Editing a nanobody against a Shewanella GIY-YIG nuclease family protein

Target, the GIY-YIG nuclease family protein: MITLKVLNFMSQNNANTAWYLYIIRCANSHLYTGITTDIARRLAEHQASGPKAAKYLKGKGPLTLVYQEQLTDRSEAAKREIVIKKYSRSQKLSLIEQYKLSRHSTSTNALVE

Starting nanobody, numbered sequentially: QVQLQESGGGLVQSGGSLRLSCAASRNIHIFYELGWYRQAPGNQRELVASISSSGSTKYVDSVKGRFTISRDIAENTVYLQMNSLNPEDTAVYYCKGESGIGGPPNDYWGKGTQVTVSS

Here is the predicted structure of the unmutated complex.
Amino acid sequence: MITLKVLNFMSQNNANTAWYLYIIRCANSHLYTGITTDIARRLAEHQASGPKAAKYLKGKGPLTLVYQEQLTDRSEAAKREIVIKKYSRSQKLSLIEQYKLSRHSTSTNALVE
Amino acid sequence: QVQLQESGGGLVQSGGSLRLSCAASRNIHIFYELGWYRQAPGNQRELVASISSSGSTKYVDSVKGRFTISRDIAENTVYLQMNSLNPEDTAVYYCKGESGIGGPPNDYWGKGTQVTVSS
Repeated sequence: MITLKVLNFMSQNNANTAWYLYIIRCANSHLYTGITTDIARRLAEHQASGPKAAKYLKGKGPLTLVYQEQLTDRSEAAKREIVIKKYSRSQKLSLIEQYKLSRHSTSTNALVE
Repeated sequence: QVQLQESGGGLVQSGGSLRLSCAASRNIHIFYELGWYRQAPGNQRELVASISSSGSTKYVDSVKGRFTISRDIAENTVYLQMNSLNPEDTAVYYCKGESGIGGPPNDYWGKGTQVTVSS
């Protein structure tokens, strides 16, 4: 109880609510950028293709989460979203590659090289 | 394993100029904020200038009009152009990047470069 409730309490107090920027790759390889407080929930909403899914993403499944980052609050997430939406495809692919490296570096640091 | 490496420090006479460079080992797009800090002996590290991913800049009052922060995304480098230097600018200058890639936001620091301004 204390471990889980303390973690949840600290998350809520640290920024009121954590905010994330994410990139989804569609079946046609198009990239979609969004922000949310809960990536798992938001991806499920998009994949269900119902009223909660982004209009751009409806019918474009399967959808793959290919990038995420956490920002300090909603305002910073919104500013980051504006910047990244203006990135070229090449720039977005570079971010996605850096994200892949970050995940490998975290879990397999000795194996990365 | 994001690494930042500063260069361009050295000894310069009062009124002179220097340009500091900070090379990132990864694409600087991962940073939502990049900046320069400095620390003189016996003092706390203080912000000098920062630049957001949108290009918005901030400067501490003591350097406004004399220092300019900029970046070259293609070279993965952040610069600090320092003009009209005076002895009070003498410090170790550090590059800092802030990124939330894959997790909570973290600060990434370079090892620093010495700037010494003689009178």

Every structure and binding outcome here is a computational prediction, not a measurement.

Problem: The binder's Y32, in CDR1, rests against target L71. What does Y32I do?

Solution: The design ranks worse. I32 touches target L71 and R80, but CDR3 loses a backbone hydrogen bond to Q68 and contact with T72. The aromatic ring may help position that neighbouring loop.

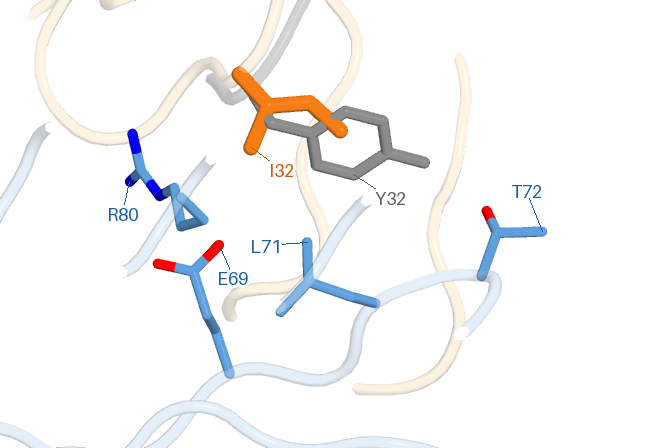
Y32I (old side chain gray, new orange) beside target L71, T72 and R80 (blue). Only one of the repeated predictions is pictured each time, with dashes for its possible hydrogen bonds; the description keeps to bonds found in a majority of the models.

Problem: In CDR2, S54 grazes target V83, while G102 in CDR3 forms a backbone hydrogen bond with target Q68. How do S54N and G102Y fare together?

Solution: Computed binding drops sharply, and no reliable complex emerges. Tyrosine may crowd the backbone pairing, but either edit could be responsible.

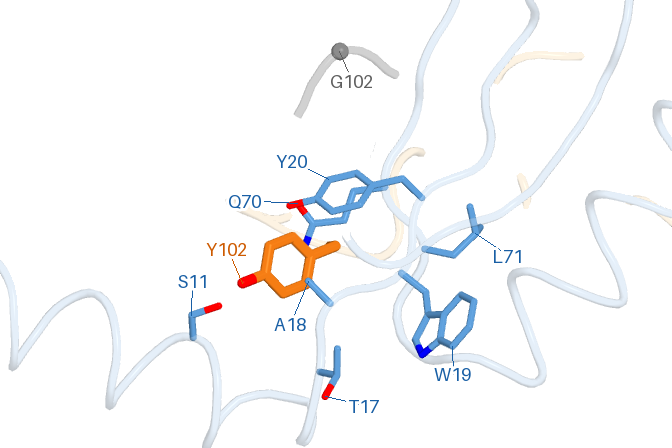
G102Y overlaid on the earlier pose, near target Y20, Q70 and L71.

Problem: Binder S54 has only that light contact with target V83. What about S54Q alone?

Solution: It ranks far worse, with no dependable placement. So slight a contact does not explain this, though both amides tried here may need more room than serine.

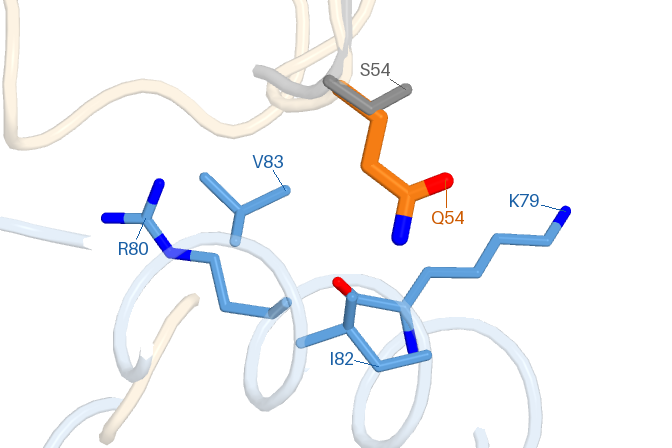
S54Q overlaid on the earlier pose, near target R80 and V83.

Problem: In CDR1, R26 lies against target Q98 and hydrogen-bonds to its backbone, and F31 brushes target R80. What follows from R26K with F31I?

Solution: The pair is predicted to be very damaging, leaving the pose uncertain. Lysine keeps the charge and isoleucine stays hydrophobic, but both change shape, and their effects cannot be separated.

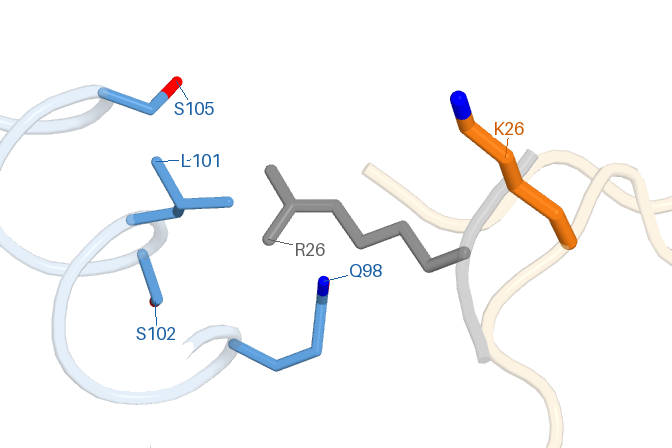
R26K near target Q98, L101 and S102.

Problem: Binder Y32 contacts target L71. How does Y32V compare?

Solution: It underperforms badly in silico and finds no convincing pose. Valine is smaller than isoleucine and fares worse still, suggesting that this position needs bulk as well as hydrophobicity.

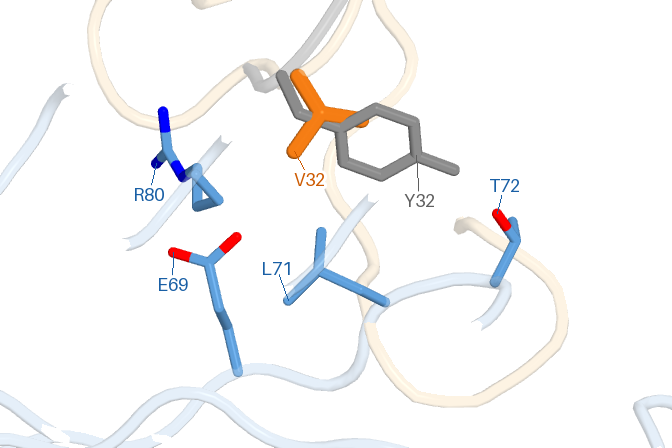
Y32V overlaid on the earlier pose, near target L71 and R80.

Problem: N27, in CDR1, hydrogen-bonds to target S94 and touches Q98. What happens with N27L?

Solution: The edit is predicted to be tolerated, but brings no gain and is not kept. L27 leans on S94. Binder H29 trades its hydrogen bond to target Y87 for one to the Q91 backbone, I30 reaches target L95, and R26 loses its bond to the Q98 backbone. These changes may roughly cancel.

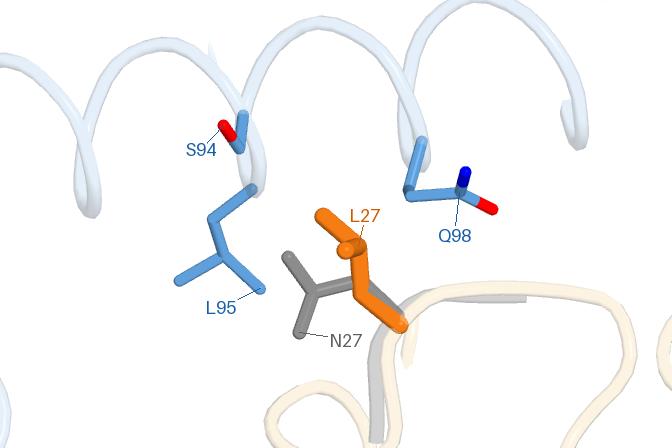
N27L beside target S94, L95 and Q98.

Problem: Binder F31 skims target R80, and G103 in CDR3 skims target Q70. What is the effect of F31V plus G103T?

Solution: The design is predicted to bind far worse, without a trustworthy pose. The ring or the flexible glycine may support its loop's shape, though neither is tested alone.

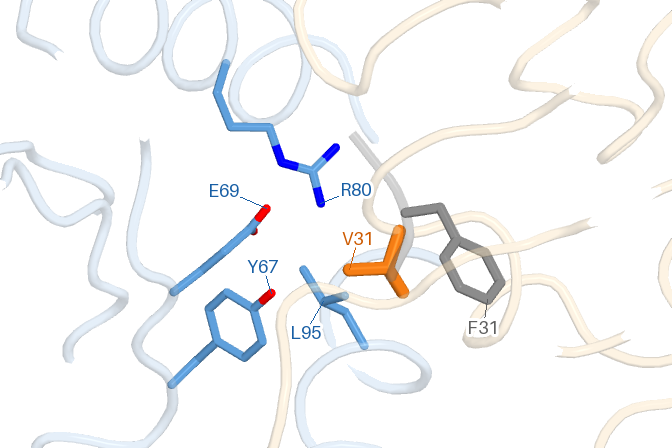
F31V near target Y67, R80 and L95.

Problem: I101, in CDR3, nestles against target Y67, Q98 and Y99. How does I101N rank?

Solution: It ranks far worse and cannot be placed reliably. A polar amide is probably a poor substitute for a hydrocarbon side chain against two aromatic rings.

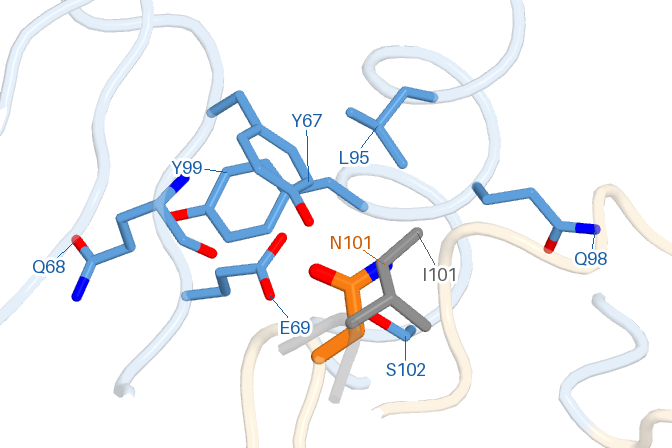
I101N among target Y67, Q98 and Y99.

Problem: S53, in CDR2, lightly touches target R80 and V83. What does S53P bring?

Solution: Computed binding goes down. P53 makes fuller contact with V83, but proline removes a hydroxyl and restricts the backbone, which may cost more than the contact returns.

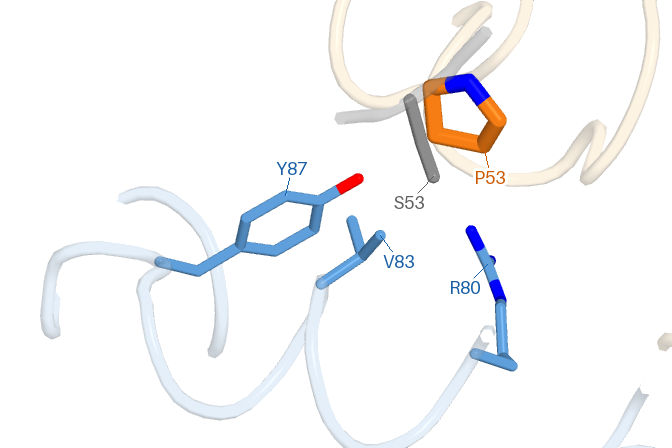
S53P beside target R80, V83 and Y87.

Problem: In CDR3, G100 pairs its backbone with that of target Q70, and P105 sits against target Q70 and T72. What comes of G100V with P105D?

Solution: Together they rank far worse, and the binding mode becomes unclear. Valine could obstruct the pairing, or aspartate could put a charge where nonpolar contact is preferred.

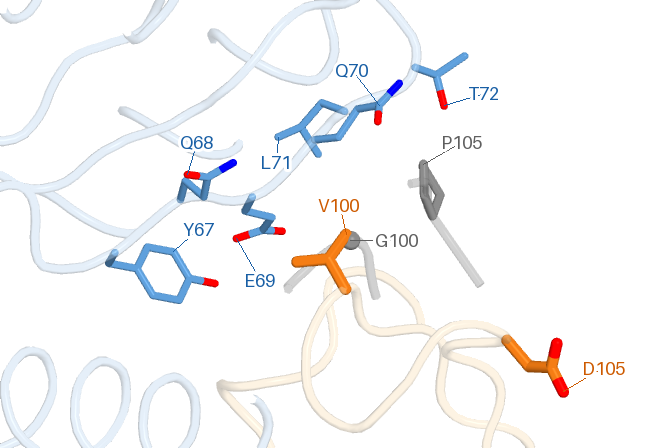
G100V and P105D along the target stretch from Y67 to T72.

Problem: I30, in CDR1, contacts target Q98. How does I30K perform?

Solution: It underperforms severely in silico, yielding no credible complex. A charged side chain likely suits this spot on the target helix less well than a compact hydrophobic one.

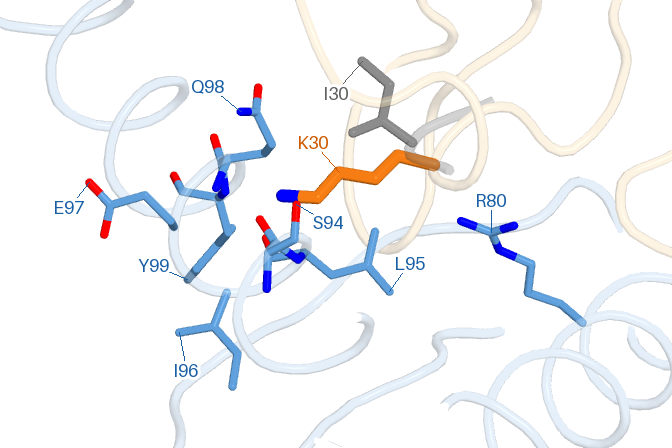
I30K overlaid on the earlier pose, near target L95, Q98 and Y99.

Problem: Binder G100 makes its backbone hydrogen bond with target Q70. What does G100L do by itself?

Solution: Computed binding falls steeply, and the pose is unresolved. Both leucine and valine appear in much poorer designs, so close approach to the target strand probably depends on glycine's small size or flexibility.

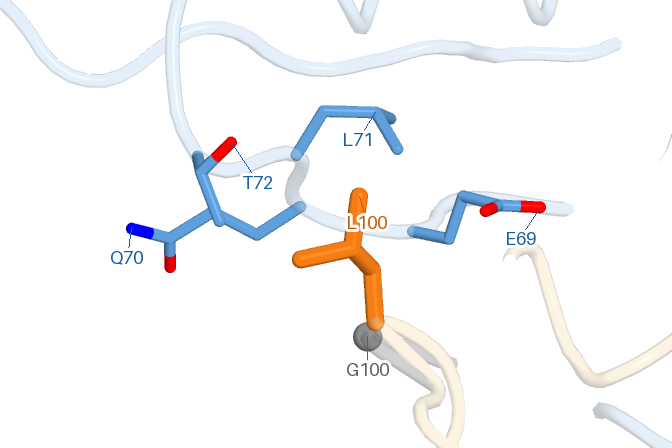
G100L overlaid on the earlier pose, near target E69, Q70 and L71.

Problem: Binder R26 hydrogen-bonds to the backbone of target Q98, and F31 just reaches target R80. Where do R26I and F31G leave the design?

Solution: It ranks worse, with an uncertain pose. Isoleucine's side chain cannot hydrogen-bond and glycine removes the ring altogether, so either could contribute. Every design replacing F31 has lost ground, but always with a second edit.

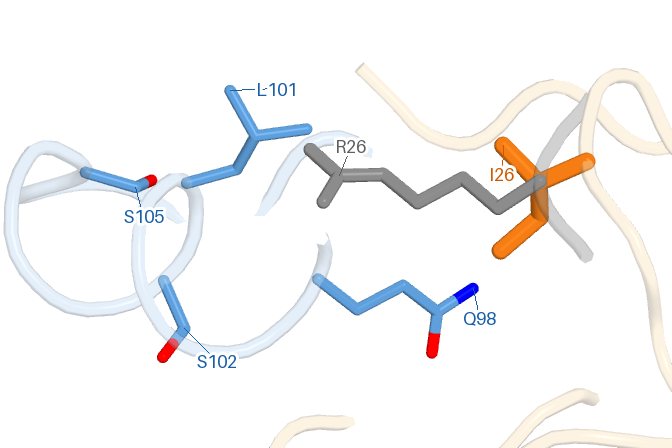
R26I near target Q98, L101 and S102.

Problem: H29, in CDR1, hydrogen-bonds to target Y87 and, through its backbone, to R80. It also contacts target Y87, Q91 and L95. What does H29N change?

Solution: The design is predicted to bind better and becomes the best design so far. N29 keeps both hydrogen bonds and the Y87 contact, while letting go of Q91 and L95. The smaller amide may supply the same polar interactions with an easier fit.

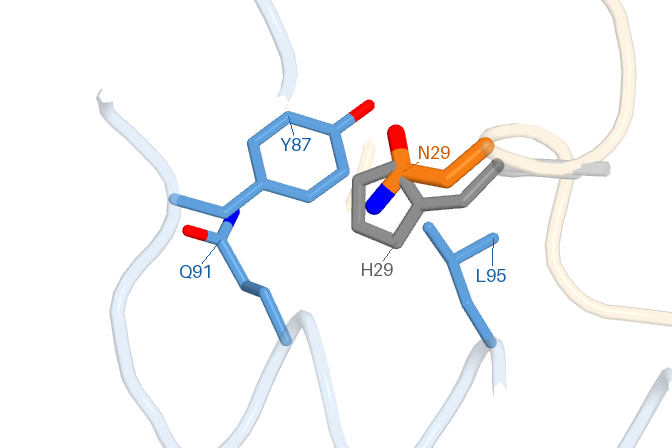
H29N beside target Y87, Q91 and L95.

Problem: With H29N in place, binder G102 pairs with the backbone of target Q68, and P104 in CDR3 grazes target Q70. How do G102N and P104V fare?

Solution: They are predicted to be highly damaging, and no reliable arrangement is found. Both designs replacing G102 rank far worse, hinting at a need for glycine, although neither isolates it.

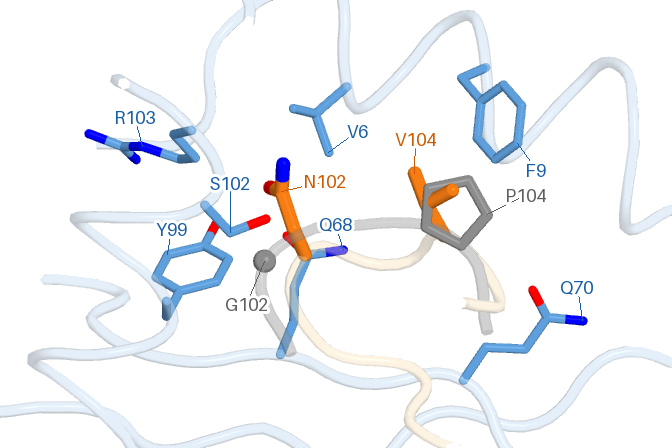
G102N and P104V near target Q68, Q70 and Y99.

Problem: Binder N27 still hydrogen-bonds to target S94 and touches Q98. What does N27L do alongside H29N?

Solution: The ranking is about unchanged, and the edit is not carried forward. L27 rests on Q98, and the S94 bond is gone. Two neutral results suggest that nonpolar contact can stand in for this bond.

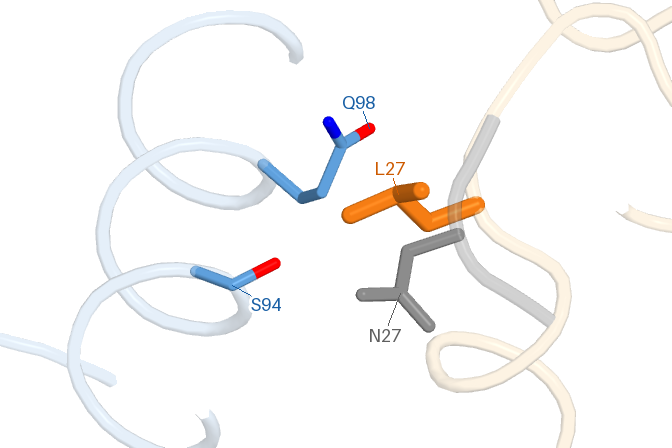
N27L beside target S94 and Q98.

Problem: In the best design so far, P105 lies across target Q70, L71 and T72. What is the result of P105I?

Solution: It outperforms its parent in silico and is kept. I105 touches the same residues, so the contacts alone do not explain the gain. Isoleucine may cover the surface more snugly or free the backbone from proline's constraint.

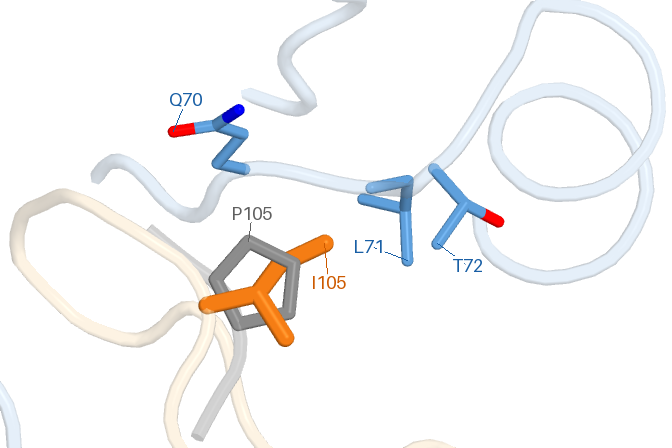
P105I against target Q70, L71 and T72.

Problem: In the design carrying H29N and P105I, R26 lies against target Q98 and hydrogen-bonds to both its backbone and its side chain. Binder P104 brushes target Q70. What do R26N and P104R do?

Solution: The pair is predicted to be advantageous and is retained. N26 keeps the Q98 contact and side-chain bond, R104 only grazes Q70, and I105 gains a backbone hydrogen bond to Q70. Removing the proline may let CDR3 settle closer, but neither edit can be credited alone.

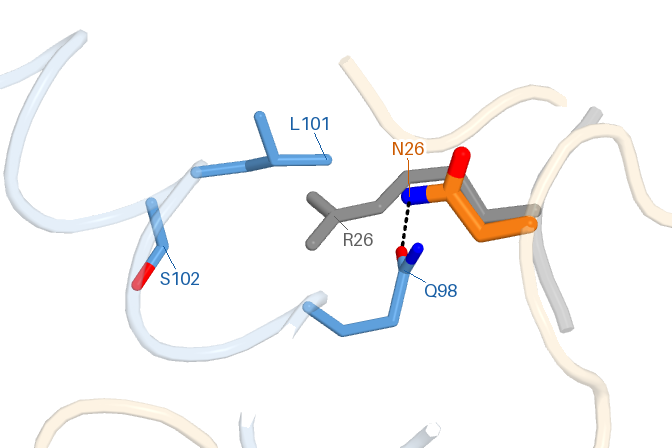
R26N near target Q98, L101 and S102.

The best design overall carries R26N, H29N, P104R and P105I. It ranks far better than the start, and its interface is predicted with confidence.

Final sequence: QVQLQESGGGLVQSGGSLRLSCAASNNINIFYELGWYRQAPGNQRELVASISSSGSTKYVDSVKGRFTISRDIAENTVYLQMNSLNPEDTAVYYCKGESGIGGRINDYWGKGTQVTVSS

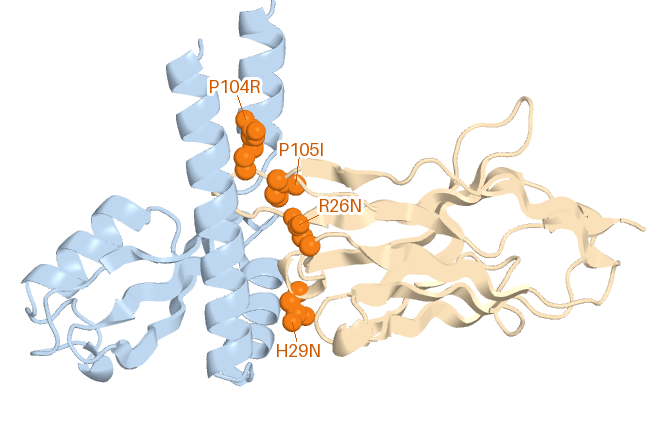
The final complex, with the target pale blue, the binder pale orange and the changed side chains as orange spheres.

The predictions favor a binder that engages two parts of this target. Along the target strand, CDR3 pairs its backbone with Q68 and Q70 through G102 and G100. Glycine is favored at both, with firmer evidence at 100. Between them, hydrophobic I101 meets target Y67, Q98 and Y99. Isoleucine at 105 covers target Q70 to T72, and a large ring at 32 meets target L71 and R80.

On the helical face, the predictions favor compact hydrogen-bonding side chains: N29 at target Y87, N26 at Q98 (tested only with P104R) and S53, which bonds to R80 in the final model. Position 30 favors a hydrophobic residue against Q98, while 27 accepts asparagine or leucine.

The predictions argue against bulk at binder positions 54 and 100, smaller aliphatic residues at 32, proline at 53, lysine at 30 and asparagine at 101. F31 and G103 seem safest left alone, though they were changed only in combination with other edits.